The starting design is a nanobody of 121 residues that sits against a mostly helical face of its target, the ribosome-associated translation inhibitor RaiA from unclassified Candidatus Saccharibacteria. All structures and binding effects here are model predictions, and experiments might show something different.

Target sequence: MIKTIQIDGVHTKLNKDLELYVHKKIGTLDRFTSRKSRESVKADVKLKEAKGKDKSKRFTCEVIVRLPKERITVHEKASSFLEAIDLSEDKLKTRLKKYKEKHGDPKLHRRIINRLKNSR

Starting nanobody: EVQLVESGGGTVQPGGSLRLSCEVSGTISSSYVMGWDRQAPGKQRELVATILSSGSTSYADSVKGRFAISRDKDKNTVYLEMNNLKPEDTAVYYCDVIQFRGSSGPYESSWGQGTQVTVSS

Numbering runs sequentially along each chain, without an antibody numbering scheme. CDR1 touches the target's Lys16, Leu20 and Lys24, while CDR2 meets Asp17, Tyr21 and Leu82. CDR3 reaches Met1 and the stretch from Lys16 to Lys24, and framework residues join in around Lys24 and Lys25. Each round makes one swap in the current lead, initially this design.

## Round 1: Y32R

Taken alone, the Y32R variant is predicted to bind about as tightly as the current lead. Tyr32 in CDR1 only grazes the target's Asp17 and Leu20, and arginine does the same, forming no salt bridge. Although the binder's Thr50 and Ile98 gain contacts, position 32 seems peripheral. Tyrosine stays.

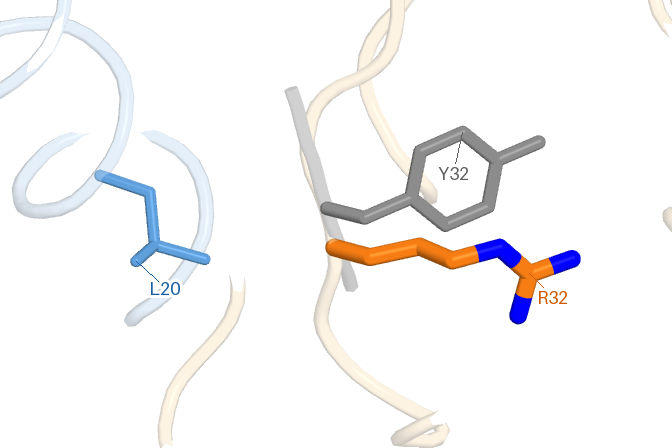
Y32R near the target's Leu20, with the old side chain gray, the new one orange and target residues blue. Each close-up shows one of several predicted models, with close polar atoms joined by dashes; the text goes by what most predictions agree on, which may be fewer bonds.

## Round 2: S54Y

Predicted binding deteriorates after S54Y. Ser54 in CDR2 lies just within reach of the target's Asp17, and the tyrosine variant cannot be placed reliably. A bulky ring may crowd this spot, though no contacts confirm that. Serine stays.

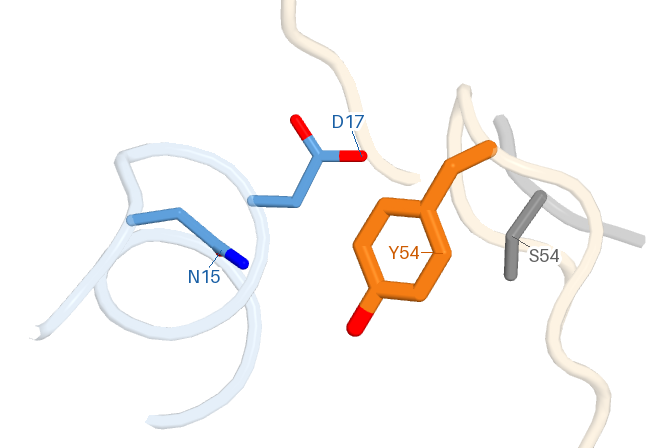
S54Y beside the target's Asn15 and Asp17.

## Round 3: D96N

With D96N, computed binding gets worse. Asp96 in CDR3 makes a salt bridge with the target's Lys24, whereas the variant has no dependable binding position. Asparagine is nearly the same shape but neutral, which suggests that the charge matters. Aspartate stays.

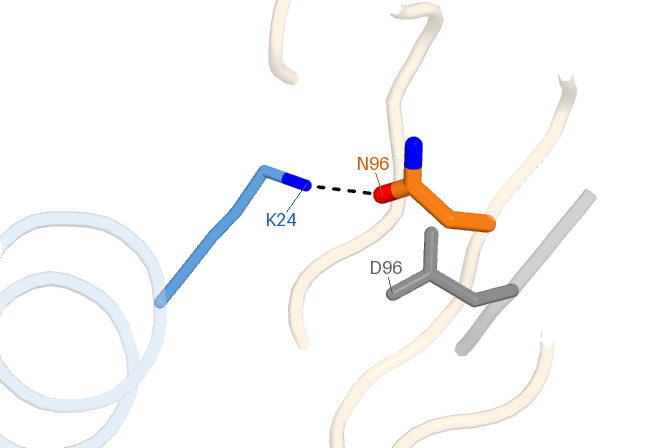
D96N and the target's Lys24.

## Round 4: L52K

Here L52K sharply lowers predicted binding. Leu52 in CDR2 rests against the target's Tyr21 and Leu82; with lysine, the arrangement of the complex becomes uncertain. Burying a charge against these largely nonpolar side chains is probably costly. Leucine stays.

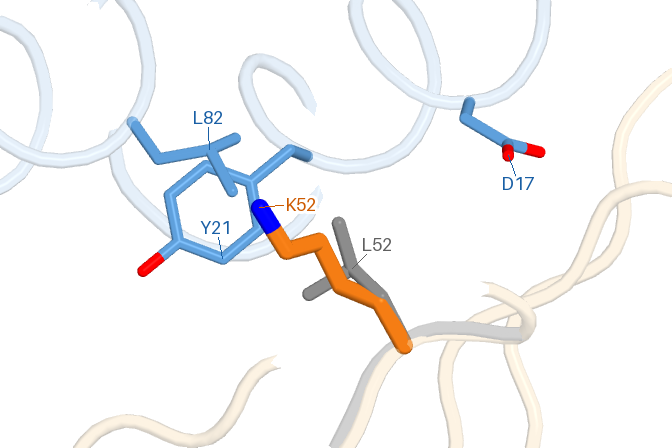
L52K laid onto the earlier design's pose, with the target's Asp17, Tyr21 and Leu82.

## Round 5: F100W

F100W is expected to favor complex formation. Phe100 in CDR3 lies against the target's Glu19 and Leu20. Tryptophan keeps these contacts, extends to Lys16 and His23, and hydrogen-bonds to the Lys16 backbone, while the binder's Tyr107 picks up Leu20. The indole offers a broader surface and an NH donor that phenylalanine lacks, and either could help. This variant becomes the current lead.

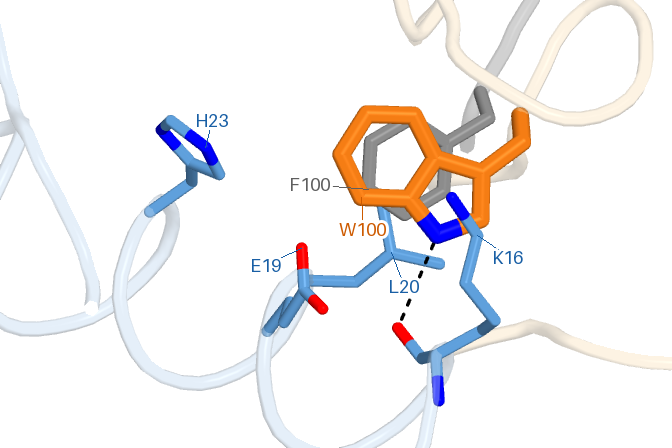
F100W among the target's Lys16, Glu19, Leu20 and His23.

## Round 6: Y107F

The Y107F form is predicted to grip the target about as tightly. At this CDR3 position, tyrosine and phenylalanine both touch the target's Met1, Leu20 and His23, so the hydroxyl appears dispensable. The current lead keeps tyrosine.

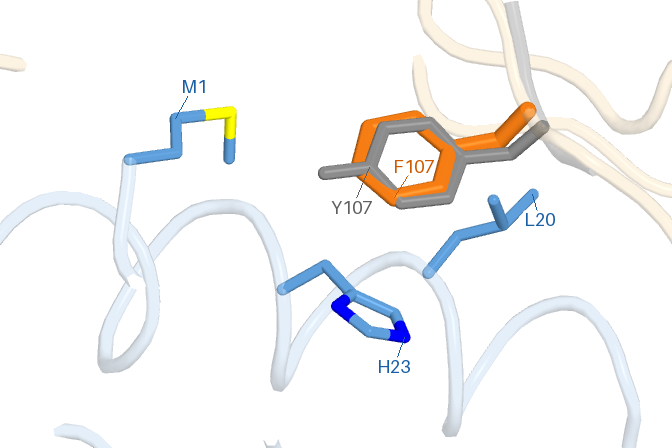
Y107F with the target's Met1, Leu20 and His23.

## Round 7: Y107S

The Y107S variant may well bind far less tightly than the current lead, according to the prediction. Serine removes the ring that covers the target's Met1, Leu20 and His23, and no trustworthy complex emerges. Read alongside phenylalanine, this points to the ring as the useful part of tyrosine. The swap is dropped.

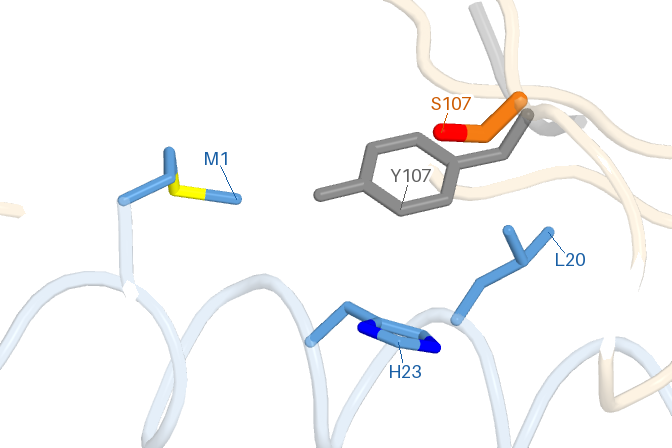
Y107S laid onto the earlier design's pose, near the target's Met1, Leu20 and His23.

## Round 8: I98W

Modelled binding improves after I98W. Ile98 in CDR3 touches the target's Leu20 and Lys24. Tryptophan gives up Leu20 but spreads across Met1, His23, Lys24 and Thr28. Elsewhere, the binder's Leu47 loses Lys24 and its Ser103 loses a backbone hydrogen bond to Lys16, but the wider coverage apparently outweighs both. I98W joins F100W in the current lead.

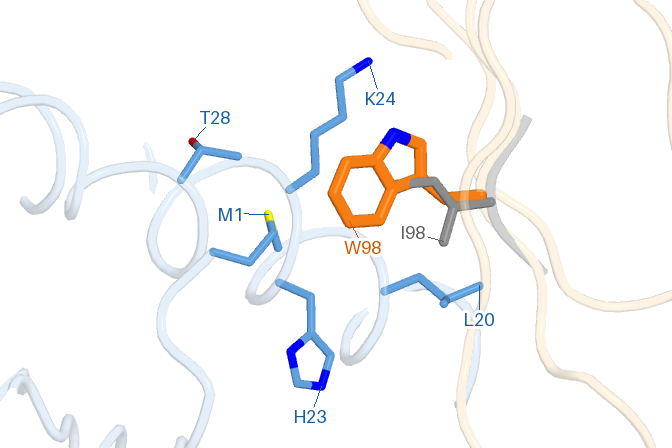
I98W among the target's Met1, Leu20, His23, Lys24 and Thr28.

## Round 9: S58Y

When it comes to S58Y, predicted binding stays about where it was. In the current lead, Ser58 of CDR2 hydrogen-bonds to the target's Tyr21 and Asp86. Tyrosine keeps only the Asp86 bond and leans against Leu82, Glu83 and Asp86. The binder's Ser103 regains its bond to Lys16, but Leu47, Leu52 and Ser56 each lose a contact. Gains and losses seem to cancel, and serine stays.

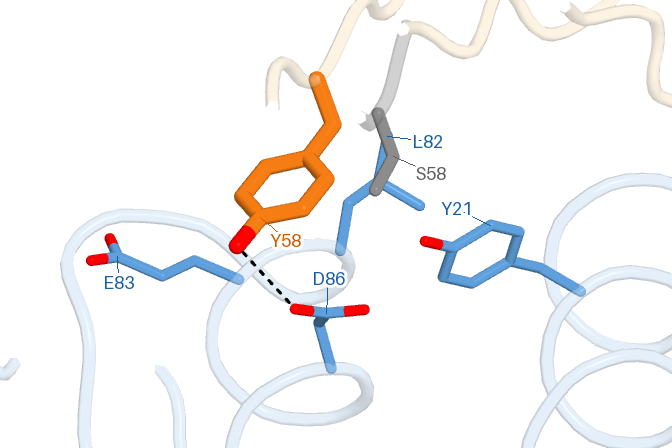
S58Y with the target's Tyr21, Leu82, Glu83 and Asp86.

## Round 10: W98E

Here W98E lowers computed binding by a wide margin. The ring spanning the target's Met1, His23, Lys24 and Thr28 is gone, and the variant finds no convincing placement. Glutamate might in principle pair with Lys24, but the results with isoleucine and tryptophan suggest that this site rewards nonpolar bulk. Tryptophan stays.

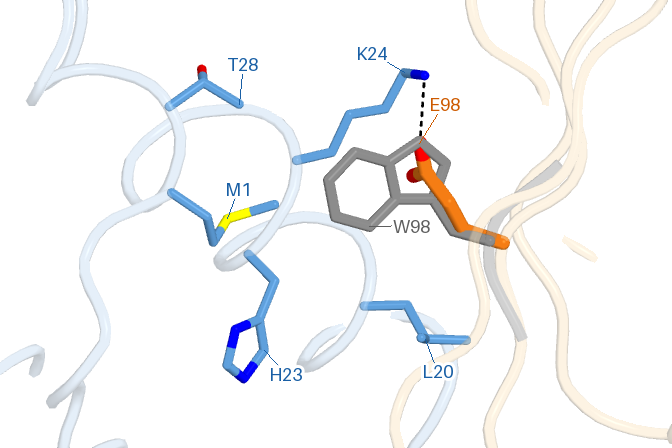
W98E near the target's Met1, Leu20, His23, Lys24 and Thr28.

## Round 11: S58Q

S58Q likely leaves complex formation little affected in the model. Glutamine preserves serine's hydrogen bond to the target's Asp86 but not the one to Tyr21. It also touches Leu82, which the binder's Ser56 lets go. This looks like another even exchange, and serine stays.

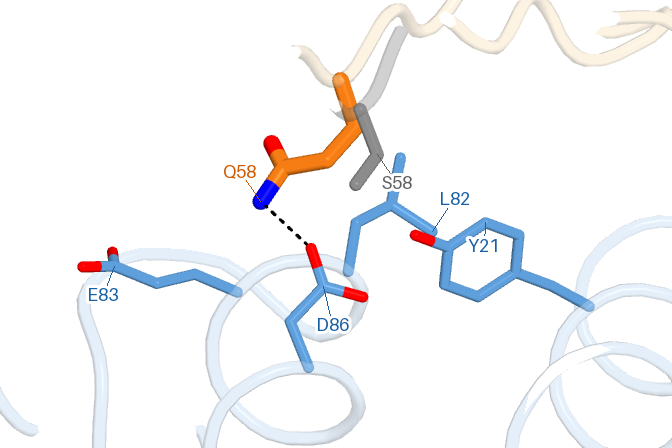
S58Q beside the target's Tyr21, Leu82, Glu83 and Asp86.

## Round 12: W100R

The W100R form is expected to hold the target about as tightly. Arginine merely brushes the target's Leu20, giving up tryptophan's packing and its bond to the Lys16 backbone. Contacts shift elsewhere: the binder's Trp98, for example, leaves Thr28, settles against Leu20 and hydrogen-bonds to its backbone. That rearrangement may compensate, so tryptophan's local contacts need not be essential. The current lead nevertheless keeps Trp100.

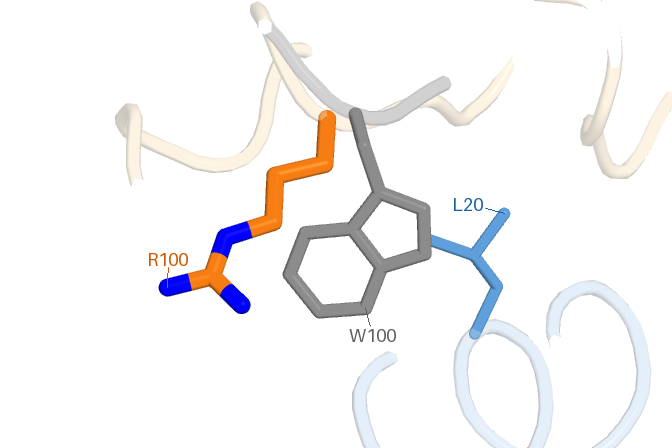
W100R near the target's Leu20, with the old binder laid onto the new pose.

## Round 13: S31A

On its own, S31A is predicted to make the binder attach more tightly than the current lead. Ser31 in CDR1 touches the target's Lys16, and alanine touches Asp17 as well. The serine makes no hydrogen bond to the target, so shedding its hydroxyl may allow a closer fit and avoid burying an unpaired polar group. S31A is carried forward with both tryptophans.

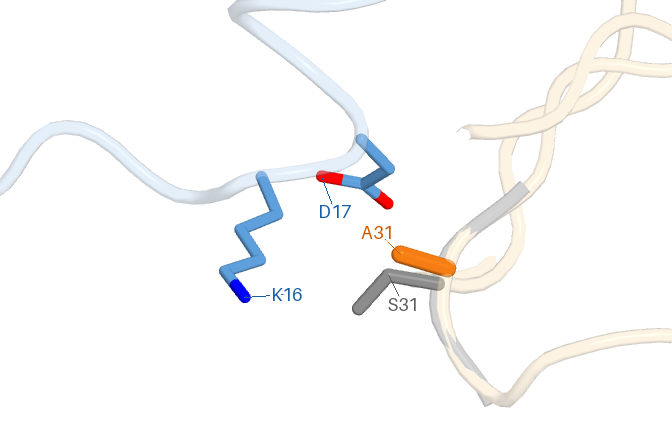
S31A against the target's Lys16 and Asp17.

## Round 14: S53N

Predicted binding deteriorates greatly after S53N. Ser53 in CDR2 hydrogen-bonds to the target's Asp17 through both backbone and side chain. Asparagine retains the backbone bond, but its side chain only rests against Asp17, which the binder's Val33 now also touches. A polar group seems to be of little use unless its geometry allows the bond. Serine stays.

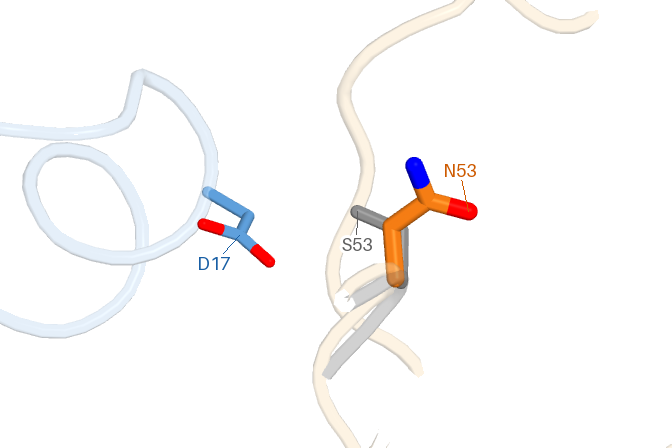
S53N at the target's Asp17.

## Round 15: S53L

With S53L, modelled binding gets worse. Leucine likewise keeps the backbone bond to the target's Asp17 and loses the side-chain bond, while the binder's Val33 trades Tyr21 for Asp17. Both swaps at this position point to the value of serine's small hydroxyl, although the contacts do not explain why asparagine fares worse than leucine. Serine stays.

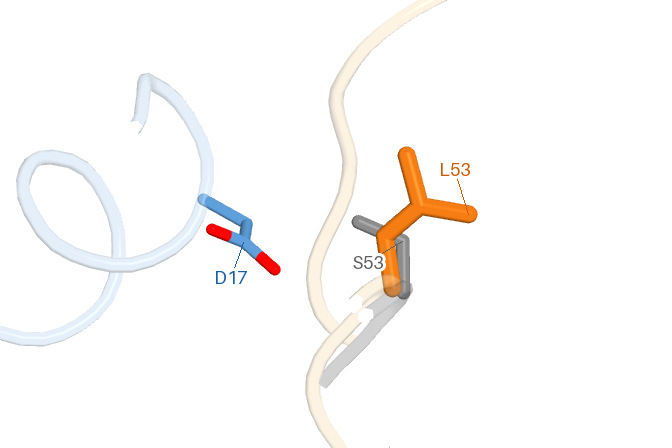
S53L next to the target's Asp17.

## Round 16: S58D

Here S58D lowers predicted binding. Aspartate keeps serine's hydrogen bond to the target's Tyr21 and takes over the Leu82 contact from the binder's Ser56. However, it replaces the bond to Asp86 with a negative charge close to that acidic residue. Repulsion and the lost bond are plausible causes, and the swap is dropped.

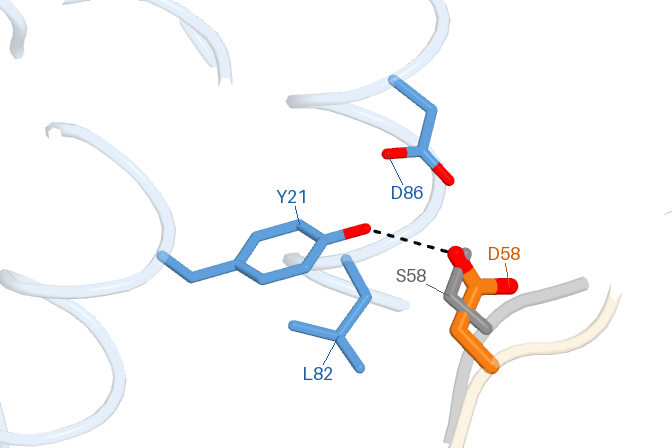
S58D with the target's Tyr21, Leu82 and Asp86.

## Round 17: S58N

S58N is expected to leave complex formation largely unaffected. Asparagine loses the bond to the target's Tyr21, touches Leu82 and keeps the bond to Asp86. Set beside the similarly shaped aspartate, it suggests that position 58 needs a neutral hydrogen-bond donor more than a particular size. The current lead keeps serine.

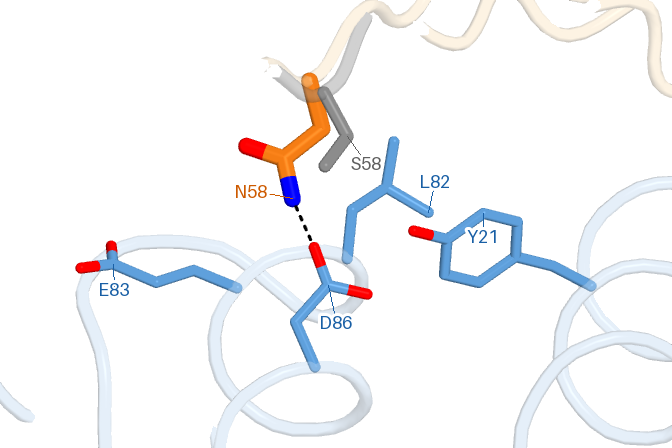
S58N near the target's Tyr21, Leu82, Glu83 and Asp86.

## Round 18: V33L

The V33L form grips the target about as tightly in the prediction. Val33 in CDR1 contacts the target's Leu20 and Tyr21, and leucine adds Asp17 and Lys24. The binder's Thr50 gains a hydrogen bond to Lys24, but its Trp98 loses Thr28 and its Asp61 comes near the target's like-charged Asp90. These costs may offset the added contacts. Valine stays.

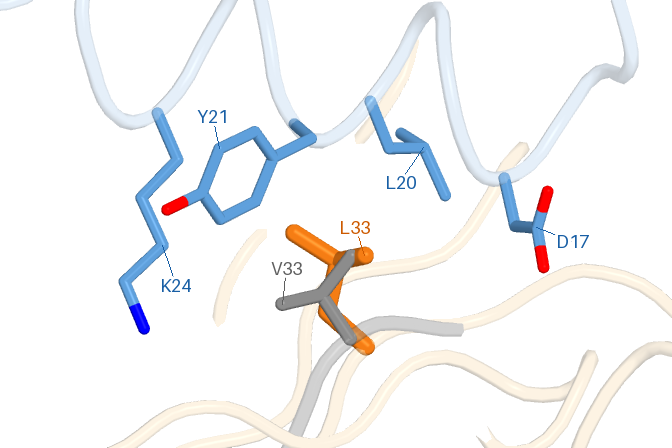
V33L among the target's Asp17, Leu20, Tyr21 and Lys24.

## The final design and what the target wants

The best design overall carries S31A, I98W and F100W. It is predicted to bind far better than the start, and its interface is modelled with confidence.

Final nanobody: EVQLVESGGGTVQPGGSLRLSCEVSGTISSAYVMGWDRQAPGKQRELVATILSSGSTSYADSVKGRFAISRDKDKNTVYLEMNNLKPEDTAVYYCDVWQWRGSSGPYESSWGQGTQVTVSS

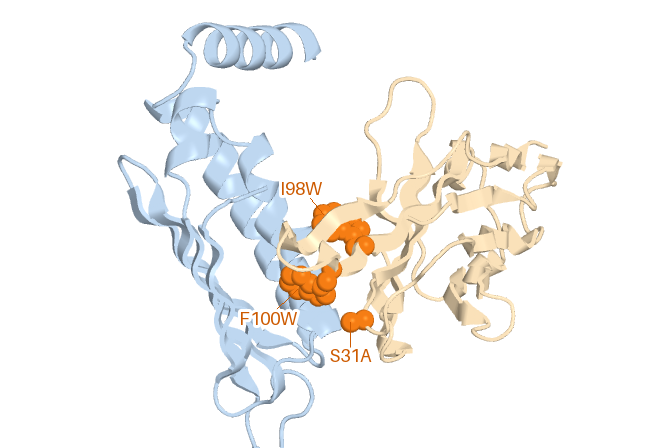
The final complex, with the target pale blue, the binder pale orange and side chains that differ from the start as orange spheres.

The predictions favor broad aromatic side chains in CDR3. Trp98 covers the target's Met1, His23, Lys24 and Thr28, while Trp100 covers Lys16, Glu19, Leu20 and His23, though arginine does comparably at 100. A ring is also preferred at 107, at least when tested before Trp98 arrives.

Around these, the predictions favor a negative charge at binder position 96 for the target's Lys24, and leucine at 52 against Tyr21 and Leu82. Near the target's Asp17 they favor small residues: alanine at 31 and hydrogen-bonding serines at 53 and 54. Position 58 accepts various neutral donors to Asp86, and positions 32 and 33 tolerate the swaps tried.

They disfavor lysine at 52, glutamate at 98, an acid at 58, loss of the charge at 96 or the ring at 107, and larger side chains at 53 or 54.